Designing a minibinder for YebG

The target is the bacterial protein YebG.

Target sequence: MAVIVKYVVVRDGVEKMTFTTKKEADAYDKMLDIAENLNGFIGASGLELSDETLEGLSMYLAENRDQVSAILKGASPRPKAEEPAVEAPEKPAKKAASAKTPRATKKKA

Starting binder: SFDEFKRIVIELVKKHYPNRNIRLIELAELIDDGRLAAYVYWRDDSSPYSTVLFANKDGDFKLLERFDDQ

The two are predicted to dock like this:
């Protein structure tokens, strides 16, 4: 028996994102809760931000809340390792081969 | 497709439950015959998992209400 299941996160009647597991969908929804709280918090700062900038900043902080929490405790600002969607352009499979040029500096060890 | 089904489900739920807030929709496709079903999780505290099942039987989507009989 084969069943395909998808989970759609909805906010204010608008679909936001679709996932294949409930765990991912629940995590995304929780992230959106955090983003809404951050939106209100930053909006009360008195800074002159467009709605789009405020929303984008709130989303960024919420997506990286573990890093943000670490920063608030005095840690490094970029522990998320930058997982951008385009982080791994695997198009040139030979990319690793070209890396064999002066990476010879590693063999010194 | 799931994109079309997703929109239809959201519209039907909003029509029948305009005072409820949708948190999550679980969309399932029965690959055997292509029937589609949906379960709705609500955002309010009254019931963390109320389920509303929609089925595409003959090209019609119908609201089927289901309780979480836990």
């Amino acid at each position: 028996m084969a069943v395909i299941v998808k989970y759609v996160v909805v906010r204010d009647g608008v679909e936001k994102m679709t996932f294949t597991t409930k765990k991912e969908a629940d995590a995304y929804d929780k992230m959106l809760d955090i983003a809404e709280n951050l939106n209100g918090f930053i909006g009360a700062s008195g800074l002159e931000l467009s709605d789009e900038t405020l929303e984008g900043l709130s989303m960024y902080l919420a997506e990286n809340r573990d890093q943000v929490s670490a920063i608030l405790k005095g840690a490094s600002p970029r522990p998320k390792a930058e997982e951008p969607a385009v982080e791994a352009p695997e198009k040139p499979a030979k990319k690793a081969a070209s890396a064999k040029t002066p990476r010879a500096t590693k063999k010194k060890a | 497709s799931f994109d079309e089904f997703k929109r239809i489900v959201i519209e039907l739920v909003k029509k029948h439950y305009p005072n409820r807030n949708i948190r999550l929709i679980e969309l399932a496709e029965l690959i055997d015959d292509g029937r589609l079903a949906a379960y709705v999780y609500w955002r309010d505290d009254s019931s963390p998992y109320s389920t509303v099942l929609f089925a595409n039987k003959d090209g019609d989507f119908k609201l089927l209400e289901r309780f979480d009989d836990q």

All structures and binding effects here are computed predictions, not measurements.

Problem: How does the starting binder respond to E29S, L30A and I31E, at the end of its first strand?

Solution: Predicted affinity is higher, and this design becomes the running best. Ser29 keeps the backbone hydrogen bond to target Ile4, Ala30 grazes target Met1, and Glu31 gives up isoleucine's contacts with target Ala2 and Ile4. Binder Lys6 gains a hydrogen bond to target Thr18, but the local contacts do not explain the gain.

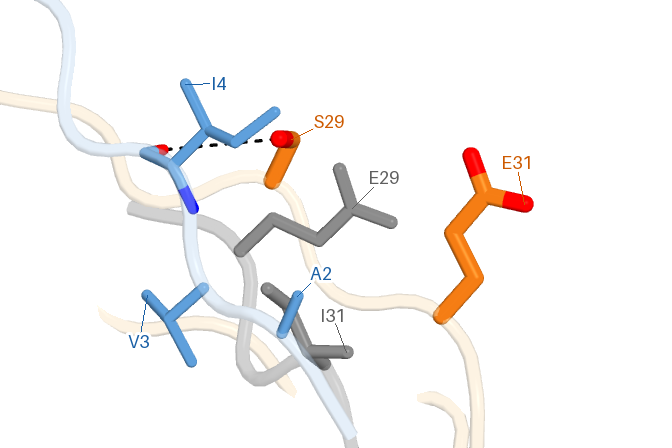
E29S and I31E near target Ala2, Val3 and Ile4, with old side chains gray, new ones orange and target residues blue. Each close-up shows one of several predicted models, with close polar atoms joined by dashes; a bond that most other predictions lack is treated as absent in the text.

Problem: What follows from L24F and Y41V, on the binder's first and second strands?

Solution: A large predicted loss. Phe24 retains target Tyr7, Val9 and Lys22 but loses Val8 and Ala25, while Val41 lacks tyrosine's contact with target Lys22. Poorer packing at either position could be responsible.

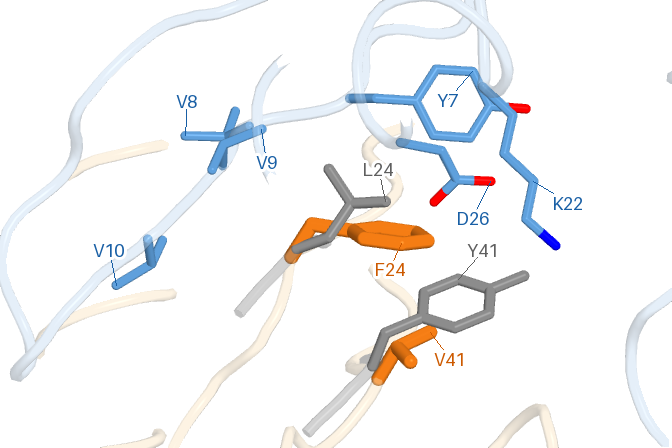
L24F and Y41V near target Tyr7, Val9 and Lys22.

Problem: What about F2R in the first helix, with S29L?

Solution: Predicted affinity is lower. Phe2 lay against target Lys6, whereas Arg2 only brushes target Ile4, perhaps because like charges repel. Leu29 preserves the backbone bond to target Ile4.

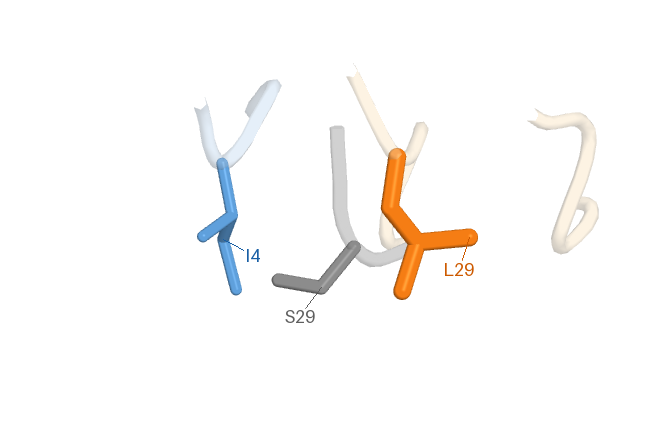
S29L beside target Ile4.

Problem: How does the binder fare with A28L in the strand and R43Y in a loop?

Solution: The pair brings a predicted loss. Leu28 adds packing on target Val3 and Val5. Tyr43, however, forfeits all of arginine's contacts, including a hydrogen bond to the backbone of target Val10 and a salt bridge to target Asp29, which may outweigh that packing.

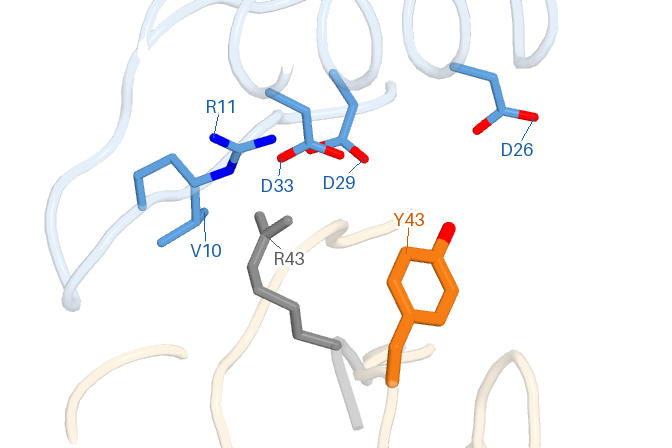
R43Y near target Val10, Arg11 and Asp29.

Problem: What do the strand changes L24I and L27S do?

Solution: Predicted affinity is much lower. Ile24 trades target Val8 and Lys22 for Asp26 and Asp29, acidic neighbors that may suit a nonpolar side chain poorly. Ser27 keeps the backbone bond to target Lys6 but offers little hydrophobic surface.

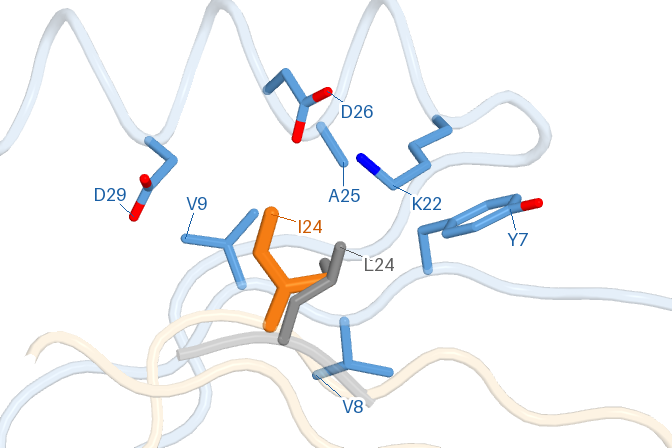
L24I among target Tyr7, Val9, Asp26 and Asp29.

Problem: What happens with I10S in the helix and L24A?

Solution: The predicted loss is large, and no reliable complex emerges. Ile10 rested on target Val10 and Glu15, and Leu24 sat between the target's strand and helix. Shrinking both probably removes too much buried surface.

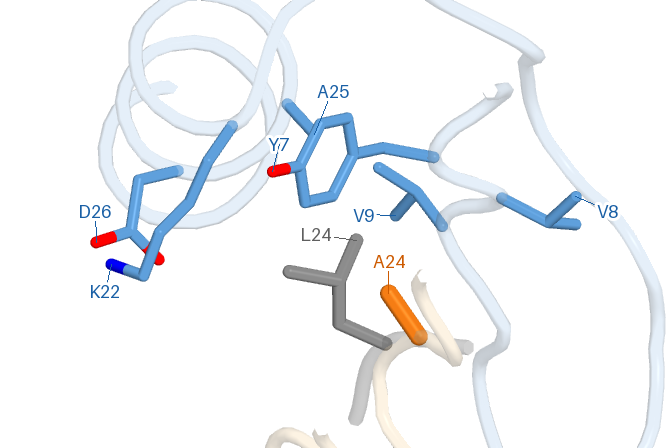
L24A near target Tyr7, Val9 and Ala25.

Problem: How does I25R, mid-strand, affect the design?

Solution: Predicted affinity is far lower, with no dependable placement of the binder. Ile25 made a backbone bond to target Val8. Arginine could make it too, so the likely difficulty is a long, charged side chain beside the target's valines.

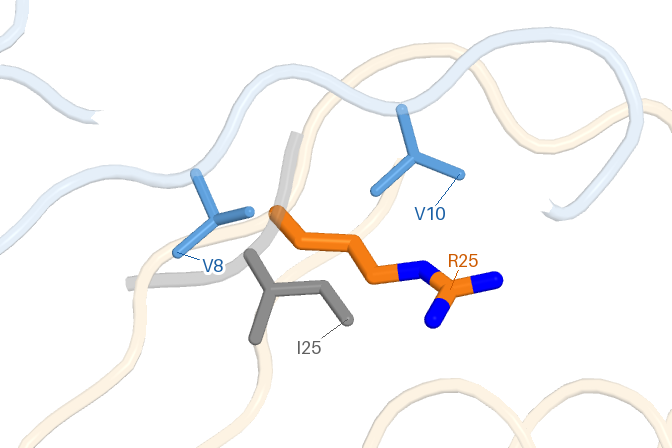
I25R, overlaid on the earlier pose, near target Val8 and Val10.

Problem: What comes of F5Y in the helix and L27I?

Solution: A predicted gain, and both changes enter the running best. Neither residue at position 5 makes steady target contact. Ile27 keeps the backbone bond to target Lys6, and binder Ile25 now packs against target Val10. Isoleucine's preference for strands may help, though the two changes cannot be separated.

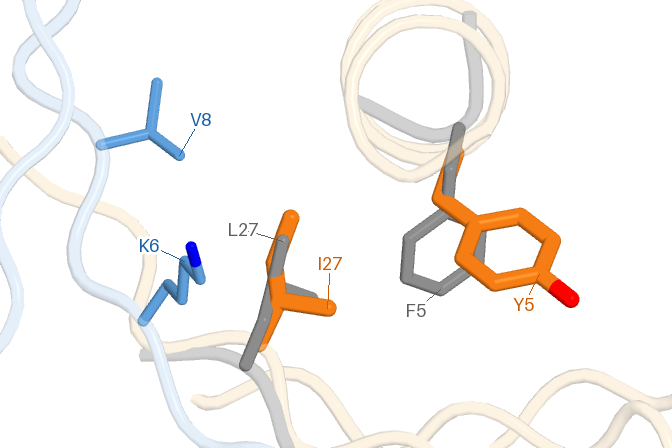
L27I and F5Y, with target Lys6 and Val8.

Problem: How do R23F, E26D and, in the fourth strand, F67P perform?

Solution: Together they give a large predicted loss. Phe23 keeps the backbone bond to target Val10 but cannot form arginine's salt bridges to target Asp26 and Asp29. The shorter Asp26 of the binder holds target Tyr7 but loses Val5. Pro67, at a position with little target contact, may disturb its own strand.

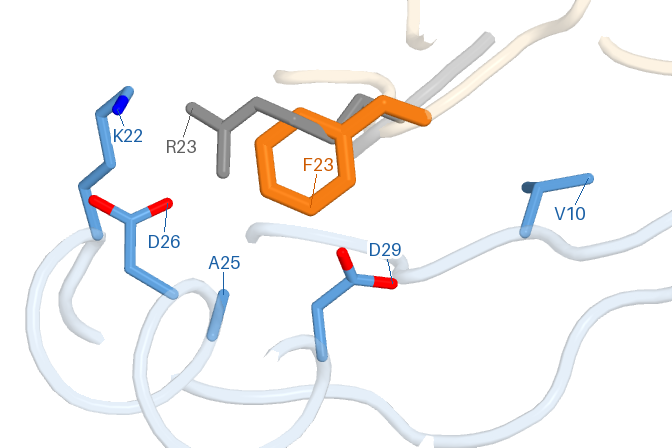
R23F near target Val10, Asp26 and Asp29.

Problem: What does I22A do in the loop before the first strand?

Solution: Predicted affinity is higher, making this the running best. Ile22 packed against target Val10, which alanine only grazes. The binder shifts: its Arg23 loses the bridge to target Asp26 but gains a hydrogen bond with target Arg11, and its Phe2 and Ile27 reach target Ile4 and Val8, respectively. The smaller residue may let the strand settle better.

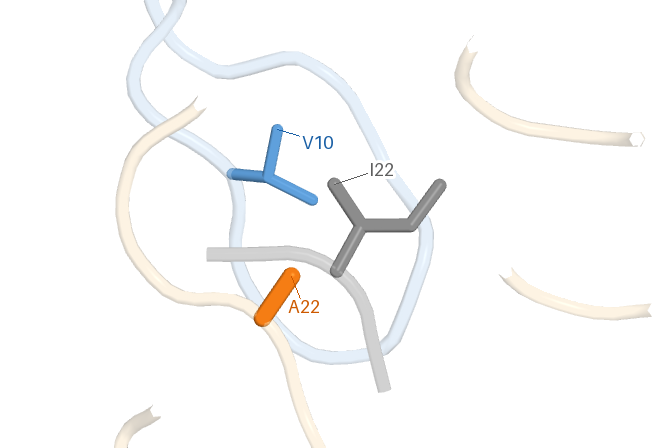
I22A beside target Val10.

Problem: What is the effect of F2A, R23T and A30L?

Solution: There is a large predicted loss. Ala2 gives up the ring's packing on target Ile4 and Lys6. Thr23 retains the hydrogen bonds to target Val10 and Arg11 but loses the salt bridge to target Asp29. Leu30 remains peripheral, so the other two changes are likelier causes.

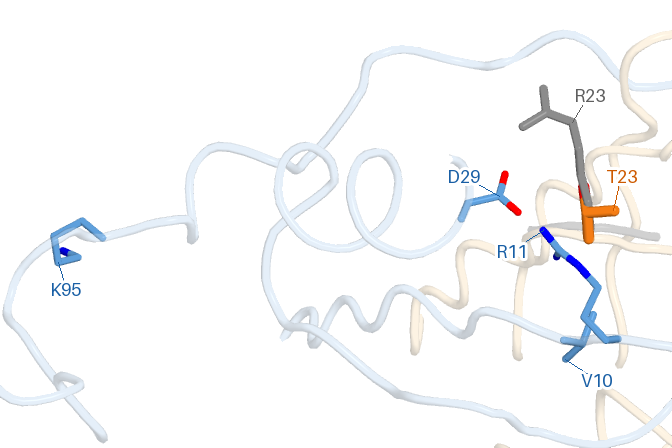
R23T near target Val10, Arg11 and Asp29.

Problem: How does R43H compare with the running best?

Solution: Its predicted affinity is lower. Arg43 by now bridges to target Asp33 and Glu36 and packs against target Arg11. Histidine, shorter and mostly neutral, only brushes target Asp33, suggesting that reach and charge matter here.

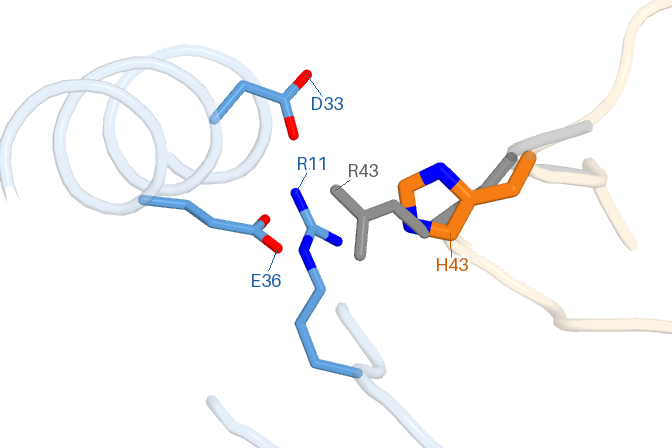
R43H near target Arg11, Asp33 and Glu36.

Problem: What does the loop change S47G bring?

Solution: A large predicted loss, leaving the binding mode uncertain. Ser47 had no steady target contact, so the interface offers no explanation. Glycine might loosen the binder's loop.

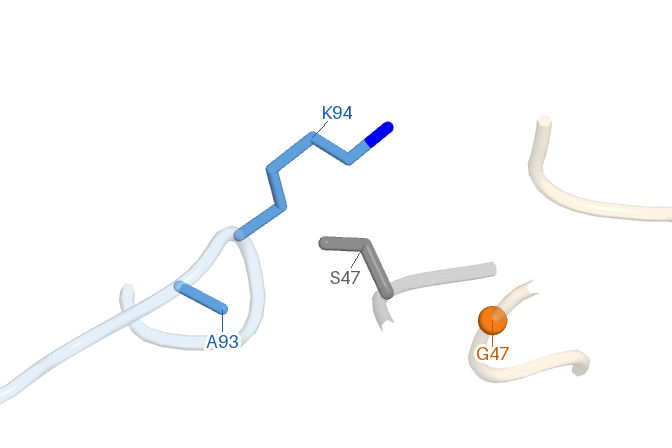
S47G, overlaid on the earlier pose, with target Ala93 and Lys94.

Problem: How does the binder take A22Y, I27Y and E31P?

Solution: Predicted affinity is much lower. Tyr22 adds packing on target Val10 and Gly13, Tyr27 retains target Lys6 and Val8, and Pro31 still meets target Ile4. Yet binder Phe2 loses target Ile4, and binder Lys6 loses target Thr18. The added bulk may displace the binder's helix.

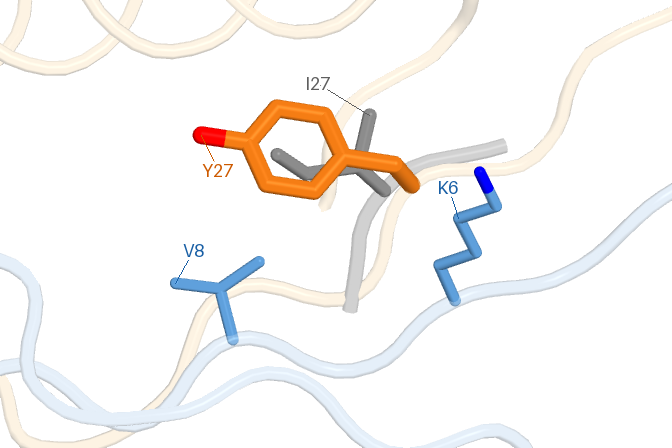
I27Y beside target Lys6 and Val8.

Problem: What results from L24E, Y39L and S47R?

Solution: The predicted loss is large, and the binder finds no convincing placement. Glu24 puts a charge where leucine packed against target Tyr7 and Val9, a plausible cause. Binder Tyr39 only grazed target Arg103 and Ser47 made no steady contact, though either could support the fold.

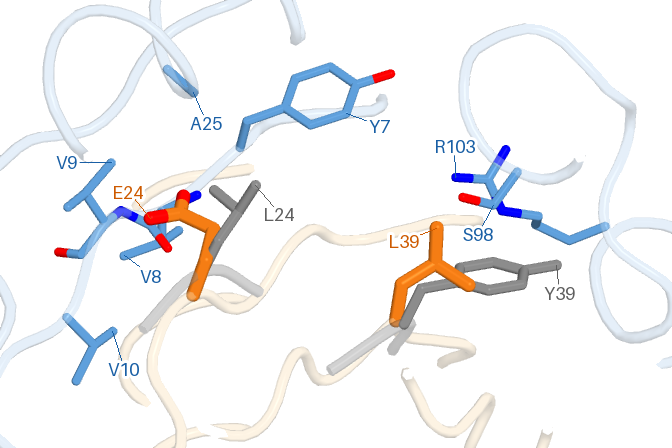
L24E and Y39L, overlaid on the earlier pose, with target Tyr7, Val9 and Arg103.

Problem: What about I10V, Y41N and R43K?

Solution: Predicted affinity is far lower. Val10 in the binder no longer packs on target Glu15, and Asn41 loses target Lys22. Lys43 keeps both salt bridges but not the packing on target Arg11. Preserving charge apparently cannot make up for these combined losses.

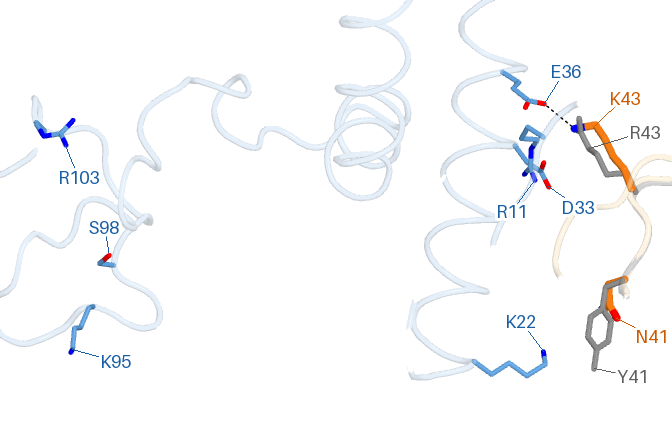
R43K and Y41N near target Arg11, Lys22, Asp33 and Glu36.

Problem: How do S29T and A30E fare?

Solution: They bring a predicted loss. Thr29 keeps the backbone bond to target Ile4 and Glu30 adds packing on target Met1, but binder Ile27 loses target Val8. That central contact may be worth more than one at the tip.

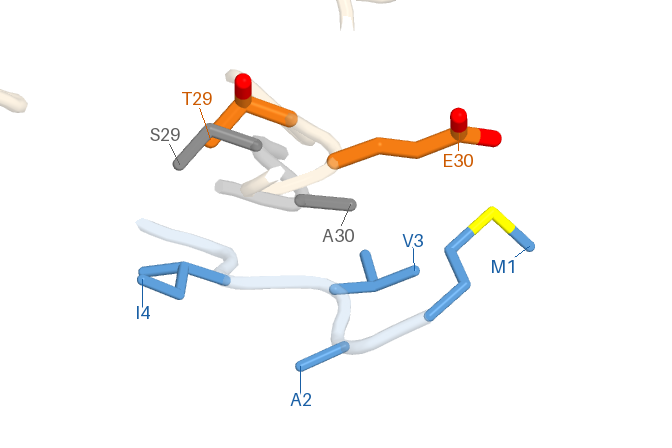
S29T and A30E beside target Met1 to Ile4.

Problem: What happens with R23W and L24W?

Solution: A large predicted loss follows, with no trustworthy pose. Tryptophan cannot replace the salt bridge from Arg23 to target Asp29, and may be too large for leucine's place against target Tyr7 and Val9.

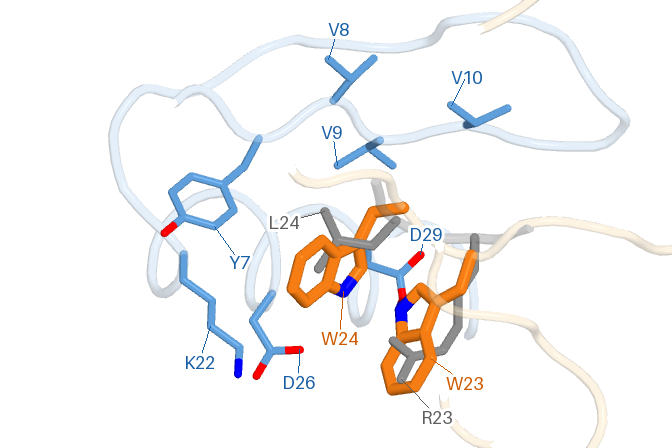
L24W and R23W near target Tyr7, Val9 and Asp29.

Problem: What do K14E in the helix and R23F do together?

Solution: Predicted affinity is much lower. Glu14 packs against target Gly13, but Phe23 loses the hydrogen bond with target Arg11 and merely rests against target Asp29. The binder shifts, and its Arg43 swaps target Glu36 for Asp29. As before, losing arginine's charge is a plausible cause, though never tested alone.

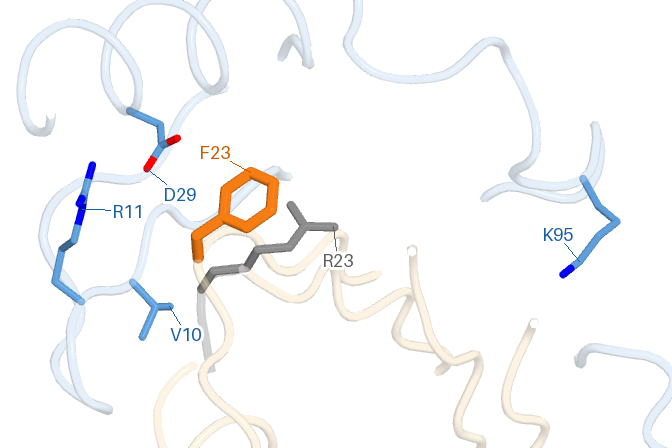
R23F near target Val10, Arg11 and Asp29.

The best design overall carries F5Y, I22A, L27I, E29S, L30A and I31E, and its predicted affinity is far higher than the starting binder's.

Final binder: SFDEYKRIVIELVKKHYPNRNARLIEIASAEDDGRLAAYVYWRDDSSPYSTVLFANKDGDFKLLERFDDQ

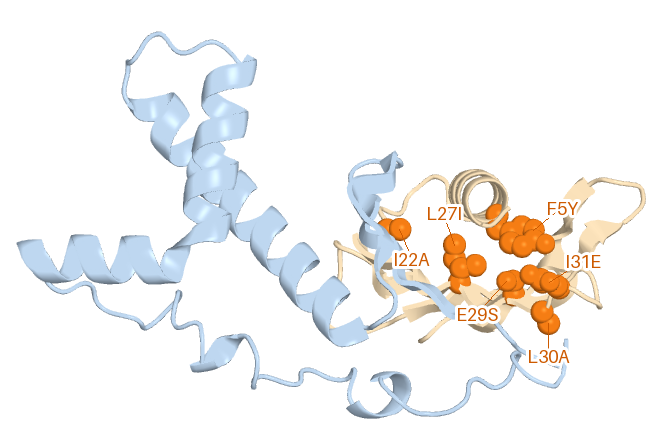
The final complex, with the target pale blue, the binder pale orange and side chains that differ from the start as orange spheres.

The predictions favor a binder strand whose positions 23, 25, 27 and 29 form backbone bonds with target Val10, Val8, Lys6 and Ile4, respectively. Along it they favor leucine at 24, hydrophobic isoleucines at 25 and 27, and glutamate at 26, which reaches target Val5, Tyr7 and Arg103. Small residues appear to suit 22, 29 and 30. Arginines at 23 and 43 complement target Asp29, Asp33 and Glu36, while binder Phe2, Lys6, Ile10 and Tyr41 supply surrounding packing.

The predictions argue against arginine at 25, histidine at 43 and glycine at 47, each tested alone. Less certainly, since other changes came with them, they discourage replacing binder Arg23 or Leu24, shrinking the surrounding side chains, or adding bulk at 22 and 27.